# Pairing a minibinder with a GNAT acetyltransferase

The target is a GNAT family N-acetyltransferase from Exiguobacterium, possibly just one domain of it.

Target sequence: MYKTAAILTFTTIDPVIDRATITAFRNDAHRCSYGEKFPFEEASYLKWIETRVDRFPAGFVLVKEDGQPIGQLELQIVLIDDVDFGFINLIYIVPAYRGNGYGHLLTDYAETFFKSNEVESYQLRVSPFNTRAIAFYEKSGFQKIKEVTQPHMLLCYIKTIGR

The starting design is an 82-residue minibinder: MTKLEKVMEKLINFIEEKGAKYDVNPDEEENSFLIKMENDKGLVIAYVRYKDGKLSAIIASVEVIDESLEEFAELIEELVEQ

Here is the predicted structure of the unmutated complex.
Amino acid sequence: MYKTAAILTFTTIDPVIDRATITAFRNDAHRCSYGEKFPFEEASYLKWIETRVDRFPAGFVLVKEDGQPIGQLELQIVLIDDVDFGFINLIYIVPAYRGNGYGHLLTDYAETFFKSNEVESYQLRVSPFNTRAIAFYEKSGFQKIKEVTQPHMLLCYIKTIGR
Amino acid sequence: MTKLEKVMEKLINFIEEKGAKYDVNPDEEENSFLIKMENDKGLVIAYVRYKDGKLSAIIASVEVIDESLEEFAELIEELVEQ
């Protein structure tokens, strides 16, 4: 069967069945952000994600193309001073798929998730050296609001969900 | 009218005929557009691009159990396959 269209699905993570995939994806994303200085702690991650999947089953998903995992989203909602804020903890696409429009679909999925949960804004953090991602976020309507150091500097971006 | 613009117009007309909500975001630099069809049963999002003489699409369906949304996804596939 030959297709010029790729079909994406978003499937709730099963931390048991999907263990190898989610640890590989998160480890790759972790190394891109922190390098080798702060090793990826797999056991802590798996424990953390198990509790989050139960709370946000539509926010903790594998992105699959024709059944093959090609990305991952980790979306949660946090209450701060009586206001719900969205956080994108991970927006990950495997290297071979980057720069081909998949980022638009992942960010649209994330915004739909936050909007359906009545969240008015959501945030992400990005390395200042990831100039391609920064350009993408700014073109997508995200605005820089602050910098944090933990221990490396990250840029914090926010997007307000329109009506 | 370009091939991409013709596809975009057909998809918008389809959504409007179904009375659904839509959002379209063209990107002239990438020769592409992002289009969303949404109703009370679900959502279809598509990224459609014209590059190197070919149309292509990435189609994502979220919570779709609706004939109109399934028809929209099928129309996108048809239009890019020629």

The binder's fourth strand pairs with the target, Ala57 and Ile59 forming backbone hydrogen bonds with target Thr4, Ala6 and Leu8. Beside this seam, binder Leu34, Leu43, Ile45 and Tyr47 cover the target's helical surface from Gly101 to Thr112, while binder Asp27 makes a salt bridge with target Lys139.

All structures and binding effects here come from computation, not experiment. Each design edits the parent, meaning the best design so far.

## The strand pairing and its surroundings

Binder Ala57 hydrogen-bonds through its backbone to target Thr4 and Ala6. What is the expected affinity change for A57S?

Prediction: a decrease. Ser57 has no reliable modelled placement, so contacts cannot explain the result. The site may dislike extra bulk.

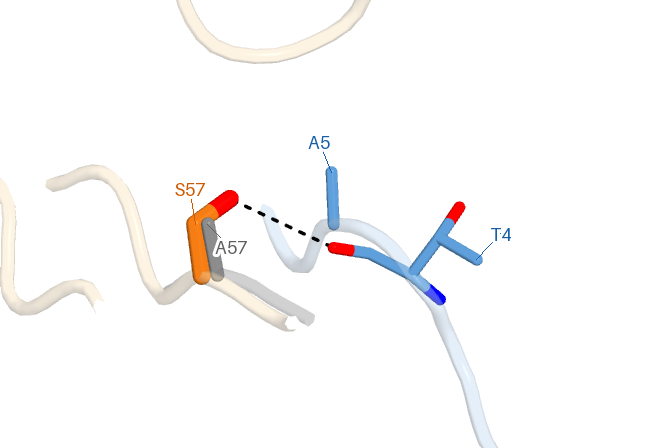
A57S near target Thr4 and Ala5, with the old side chain gray, the new one orange and target residues blue. These views use one predicted model apiece and draw its polar contacts as dashes; the text counts only contacts that most of the models share.

Binder Ser61 only grazes target Leu8. Could S61K cost the binder some of its grip?

Prediction: no, the grip tightens greatly. Lys61 rests against target Ile7 and forms a backbone hydrogen bond with Leu8, while binder Val62 reaches target Phe10. A longer strand pairing probably contributes. S61K joins the parent.

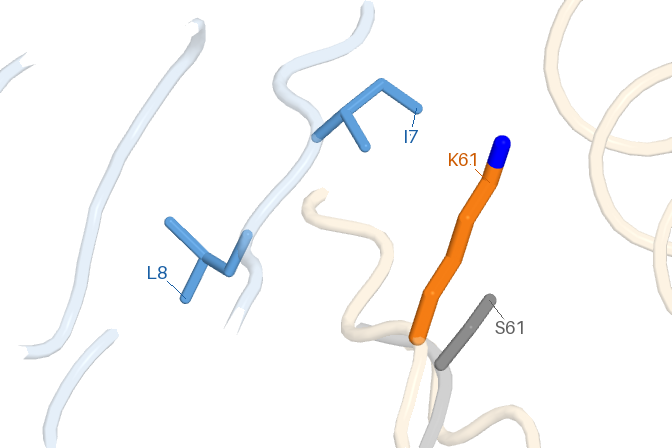
S61K near target Ile7 and Leu8.

Binder Tyr47 lies across target Gly101, His104 and Leu105. Does Y47D make a better or a worse binder?

Prediction: a worse binder. Asp47 keeps only Leu105, which binder Leu34 now touches too. A short, charged side chain likely cannot replace the ring's broad cover.

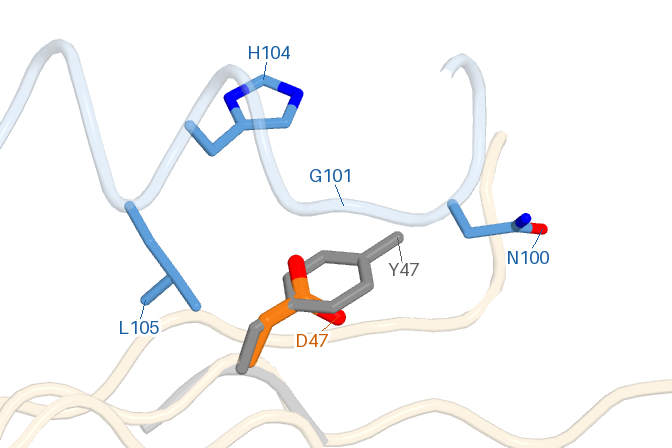
Y47D near target Gly101, His104 and Leu105.

Back at binder Ala57, paired with target Thr4 and Ala6, is A57M a gain or a loss for binding?

Prediction: seemingly a large loss. Again, the modelled placement is uncertain. With serine unfavorable and the larger methionine more so, limited room is a plausible reading.

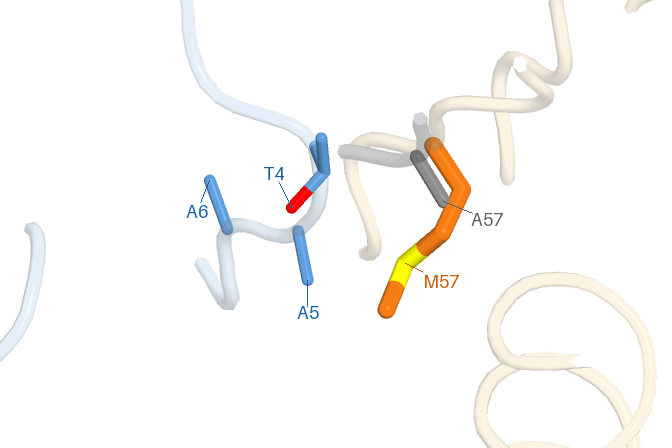
A57M near target Thr4, Ala5 and Ala6.

Binder Lys61 touches target Ile7 and bonds to the Leu8 backbone. Is binding lost with K61I?

Prediction: yes, binding declines. Ile61 keeps both interactions, so the contacts leave the drop unexplained.

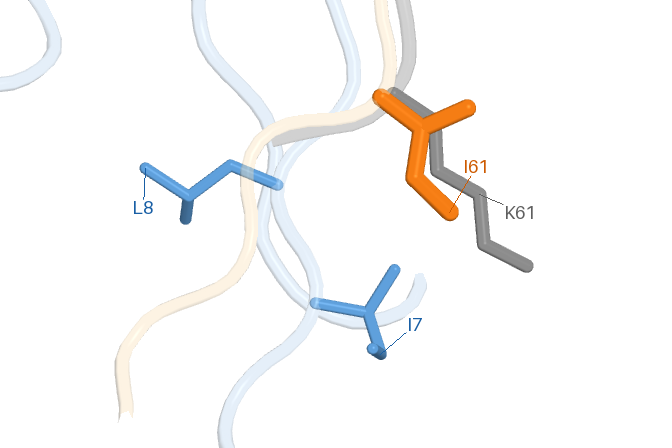
K61I near target Ile7 and Leu8.

Binder Ile59 pairs with target Ala6 and Leu8 and leans on Ile7. If the budget covers only variants that improve binding, does I59V qualify?

Prediction: it doesn't; binding is flat. Val59 preserves these contacts, and binder Glu77 also meets Ile7. Valine is likewise branched and nonpolar, which seems sufficient. The parent keeps Ile59.

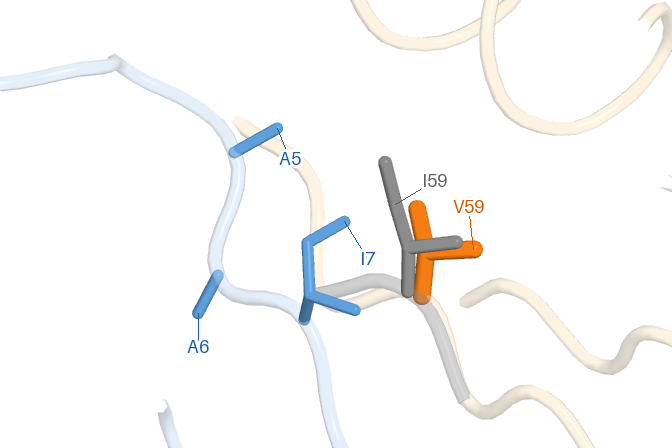
I59V near target Ala5, Ala6 and Ile7.

Binder Lys61 still sits against target Ile7, bonded to Leu8. How is affinity expected to change with K61Y?

Prediction: it decreases. Tyr61 makes the same contacts, as isoleucine did. Lysine's flexibility or charge may matter, since touching Ile7 does not set it apart.

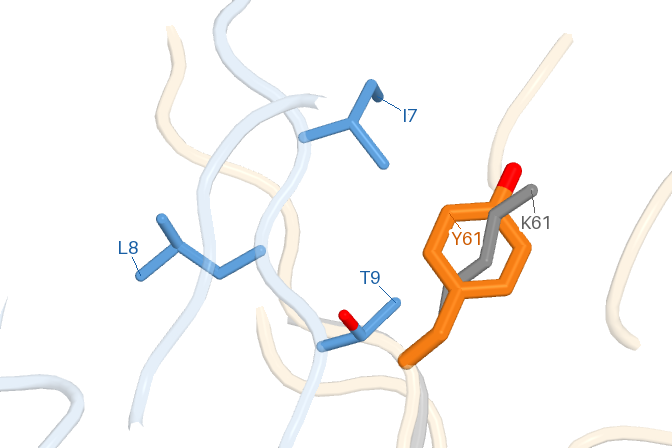
K61Y near target Ile7, Leu8 and Thr9.

## The helical face

Binder Lys36, on the second strand, lies against target Asp108 and forms a salt bridge with it. Could K36H loosen the binder's hold?

Prediction: no, the hold tightens. His36 hydrogen-bonds to Asp108, while binder Leu34 gains target His104 and binder Ile45 gains target Tyr109. The shorter side chain may let the sheet settle against the helix. K36H is carried forward.

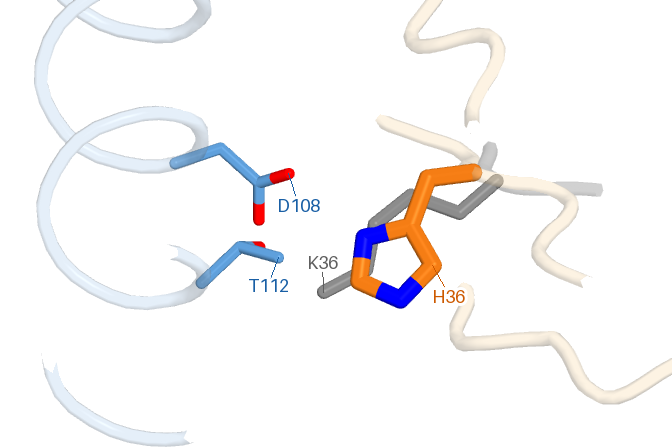
K36H near target Asp108 and Thr112.

Neighboring binder Leu34 now nestles against target His104 and Asp108. Is the binder better or worse with L34S?

Prediction: much worse. Ser34 merely brushes Asp108. Although both target residues are polar, they apparently benefit from a sizable nonpolar partner, and serine probably leaves a gap.

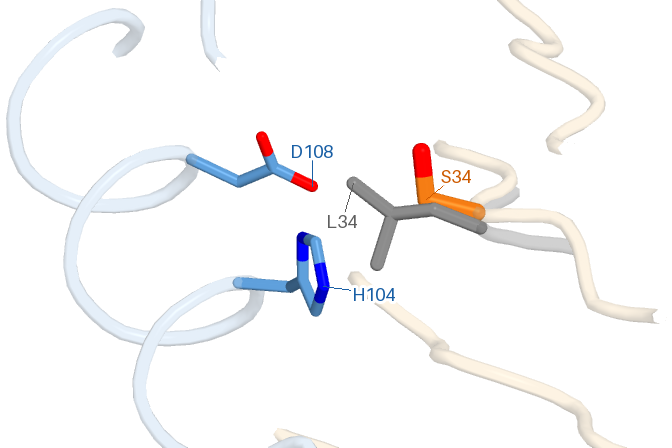
L34S near target His104 and Asp108.

Binder Asp27, on the first strand, forms the salt bridge with target Lys139. Would you call D27E a gain or a loss?

Prediction: seemingly a loss. Glu27 gives up the bridge and hardly reaches target His104, which binder Glu30 now contacts. The charge is unchanged, so the added length likely misplaces it.

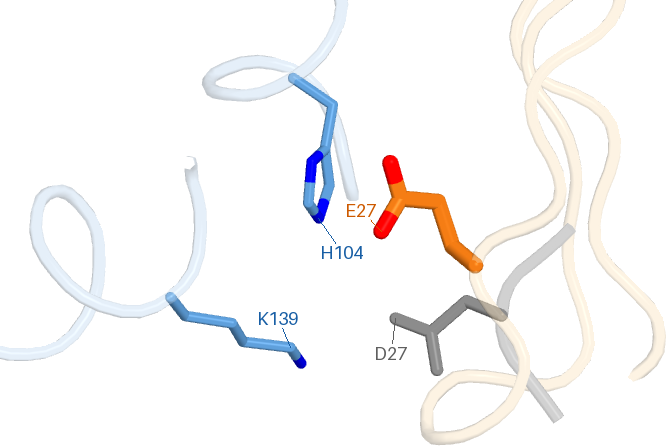
D27E near target His104 and Lys139.

Binder Ile58 tucks between strand and helix, among target Leu8, Gly101, Tyr102 and Leu105. Does I58W sacrifice binding?

Prediction: yes, binding declines. Trp58 trades Leu8 for Ala6 and Asn100. Binder Glu30 gains target Lys139 and binder Tyr47 hydrogen-bonds to target His104, but binder Leu34, Leu43 and Tyr47 lose their packing against His104, Thr112 and Leu105, respectively. The big ring seems to shift the sheet out of its seat.

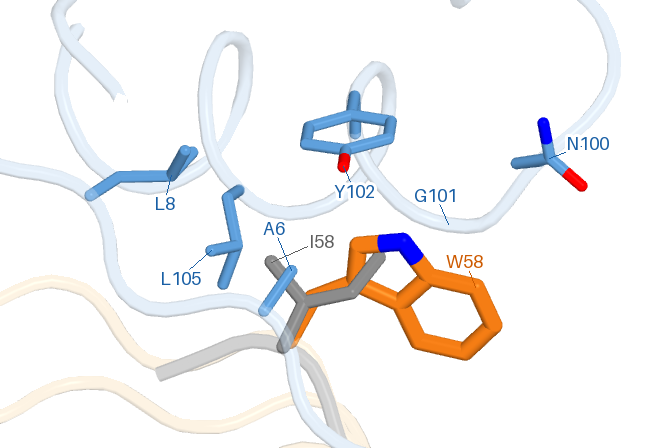
I58W near target Ala6, Leu8, Asn100, Gly101, Tyr102 and Leu105.

## Along the fourth strand

Binder Ile59 bonds to target Ala6 and Leu8 and covers Ile7. Does I59T earn a place on an improvements-only budget?

Prediction: it doesn't; binding goes down. Thr59 retains the contacts. Because similarly shaped valine was tolerated, the likely problem is a hydroxyl beside nonpolar Ile7.

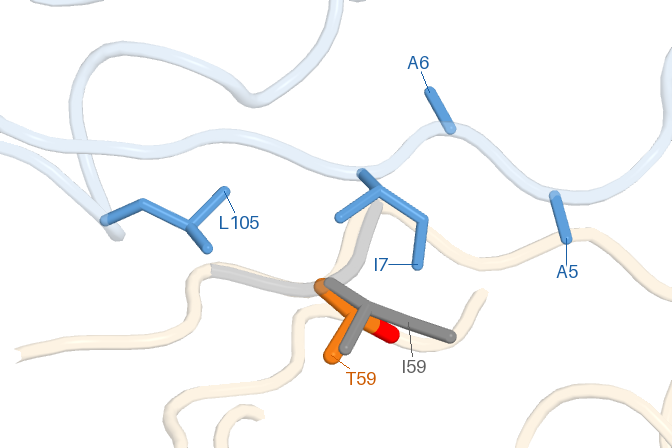
I59T near target Ala5, Ala6 and Ile7.

Binder Lys61 continues to meet target Ile7 and Leu8. What affinity change is expected from K61Y now that the parent carries His36?

Prediction: a decrease, as before. Tyr61 again preserves both interactions, and the contacts offer no explanation.

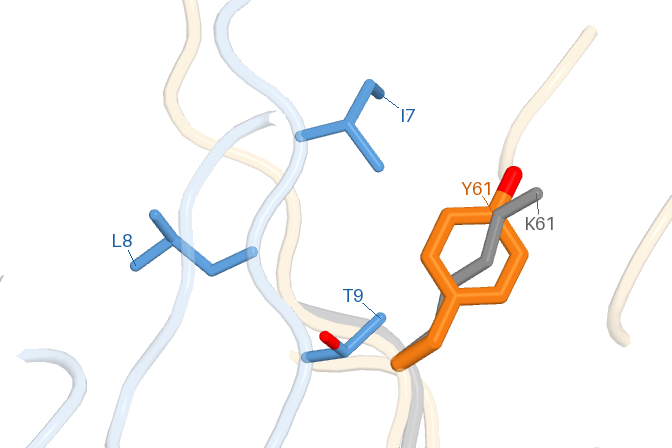
K61Y near target Ile7, Leu8 and Thr9.

Binder Val62 sits against the rings of target Phe10 and Tyr109. Could V62T weaken the grip?

Prediction: no, the grip becomes far tighter. Thr62 itself only skims target Thr9, Phe10 and Tyr109. However, binder Lys61 gains a backbone hydrogen bond to Phe10 while releasing Ile7, binder Ala60 meets target Leu8, and binder Leu43 reaches Tyr109. The benefit probably comes from the strands zipping further together. V62T joins the parent.

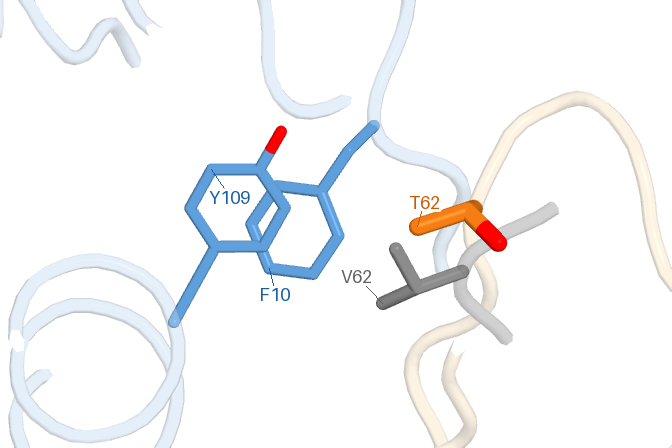
V62T near target Phe10 and Tyr109.

Binder Ile58 remains among target Leu8, Gly101, Tyr102 and Leu105. Does I58L leave us with a better or a worse binder?

Prediction: neither; it stays comparable. Leu58 drops Leu8 but keeps the others, and binder Ala60 picks up Leu105 as Tyr47 lets it go. Unlike tryptophan, an aliphatic residue of equal size seems to fit. Ile58 stays.

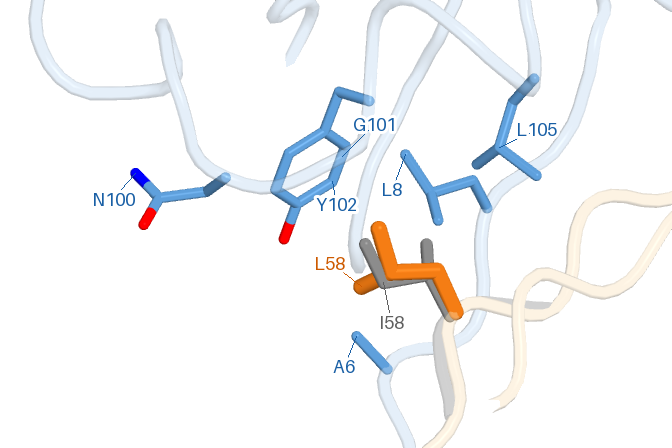
I58L near target Leu8, Gly101, Tyr102 and Leu105.

Binder Lys54 rests on Tyr2, in a loop at the target's N-terminus. Is K54R a gain or a loss?

Prediction: seemingly neither; a wash. Arg54 makes no consistent contact with the target, suggesting that this peripheral interaction contributes little. Lys54 stays.

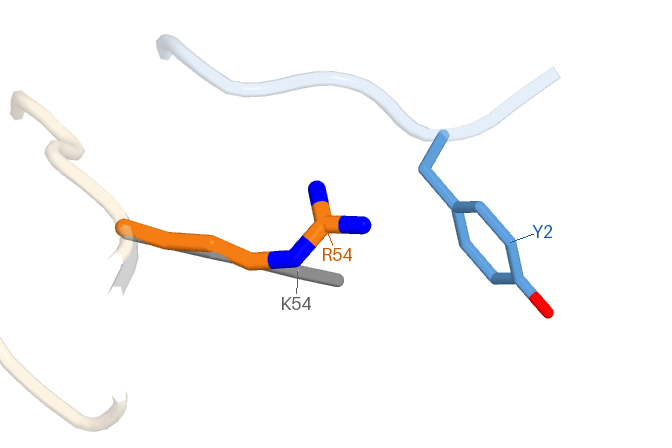
K54R near target Tyr2.

## The whole interface

The best design combines S61K, K36H and V62T: MTKLEKVMEKLINFIEEKGAKYDVNPDEEENSFLIHMENDKGLVIAYVRYKDGKLSAIIAKTEVIDESLEEFAELIEELVEQ

Its predicted binding is far better than the start's, and its interface is modelled with confidence. The strand pairing now runs from target Thr4 to Phe10, where binder Glu63 adds a backbone hydrogen bond.

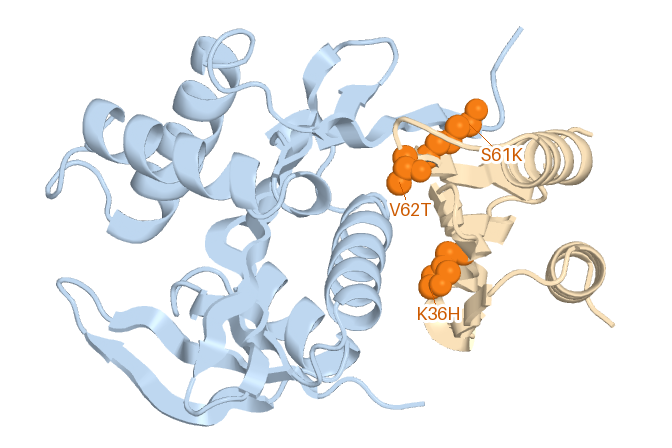
The final complex, with the target pale blue, the binder pale orange and the side chains that differ from the start as orange spheres.

## What this target wants

The predictions favor a long backbone pairing, carried by binder positions 57, 59, 61 and 63. They prefer little alanine at 57, a medium aliphatic residue at 58, and isoleucine or valine at 59. Lysine is the best residue tried at 61, and threonine at 62 outperforms valine, apparently by helping its neighbors engage.

On the helical face, they favor substantial side chains, Leu34 and Tyr47, over target His104 and its neighbors. Binder His36 suits target Asp108, and binder Asp27 has the reach for target Lys139. Binder Leu43, Ile45 and Ala60 also pack in the interface, though no edit tests them.

The same predictions argue against enlarging 57, putting tryptophan at 58 or threonine at 59, using isoleucine or tyrosine at 61, lengthening the acid at 27, and replacing 34 or 47 with small polar residues.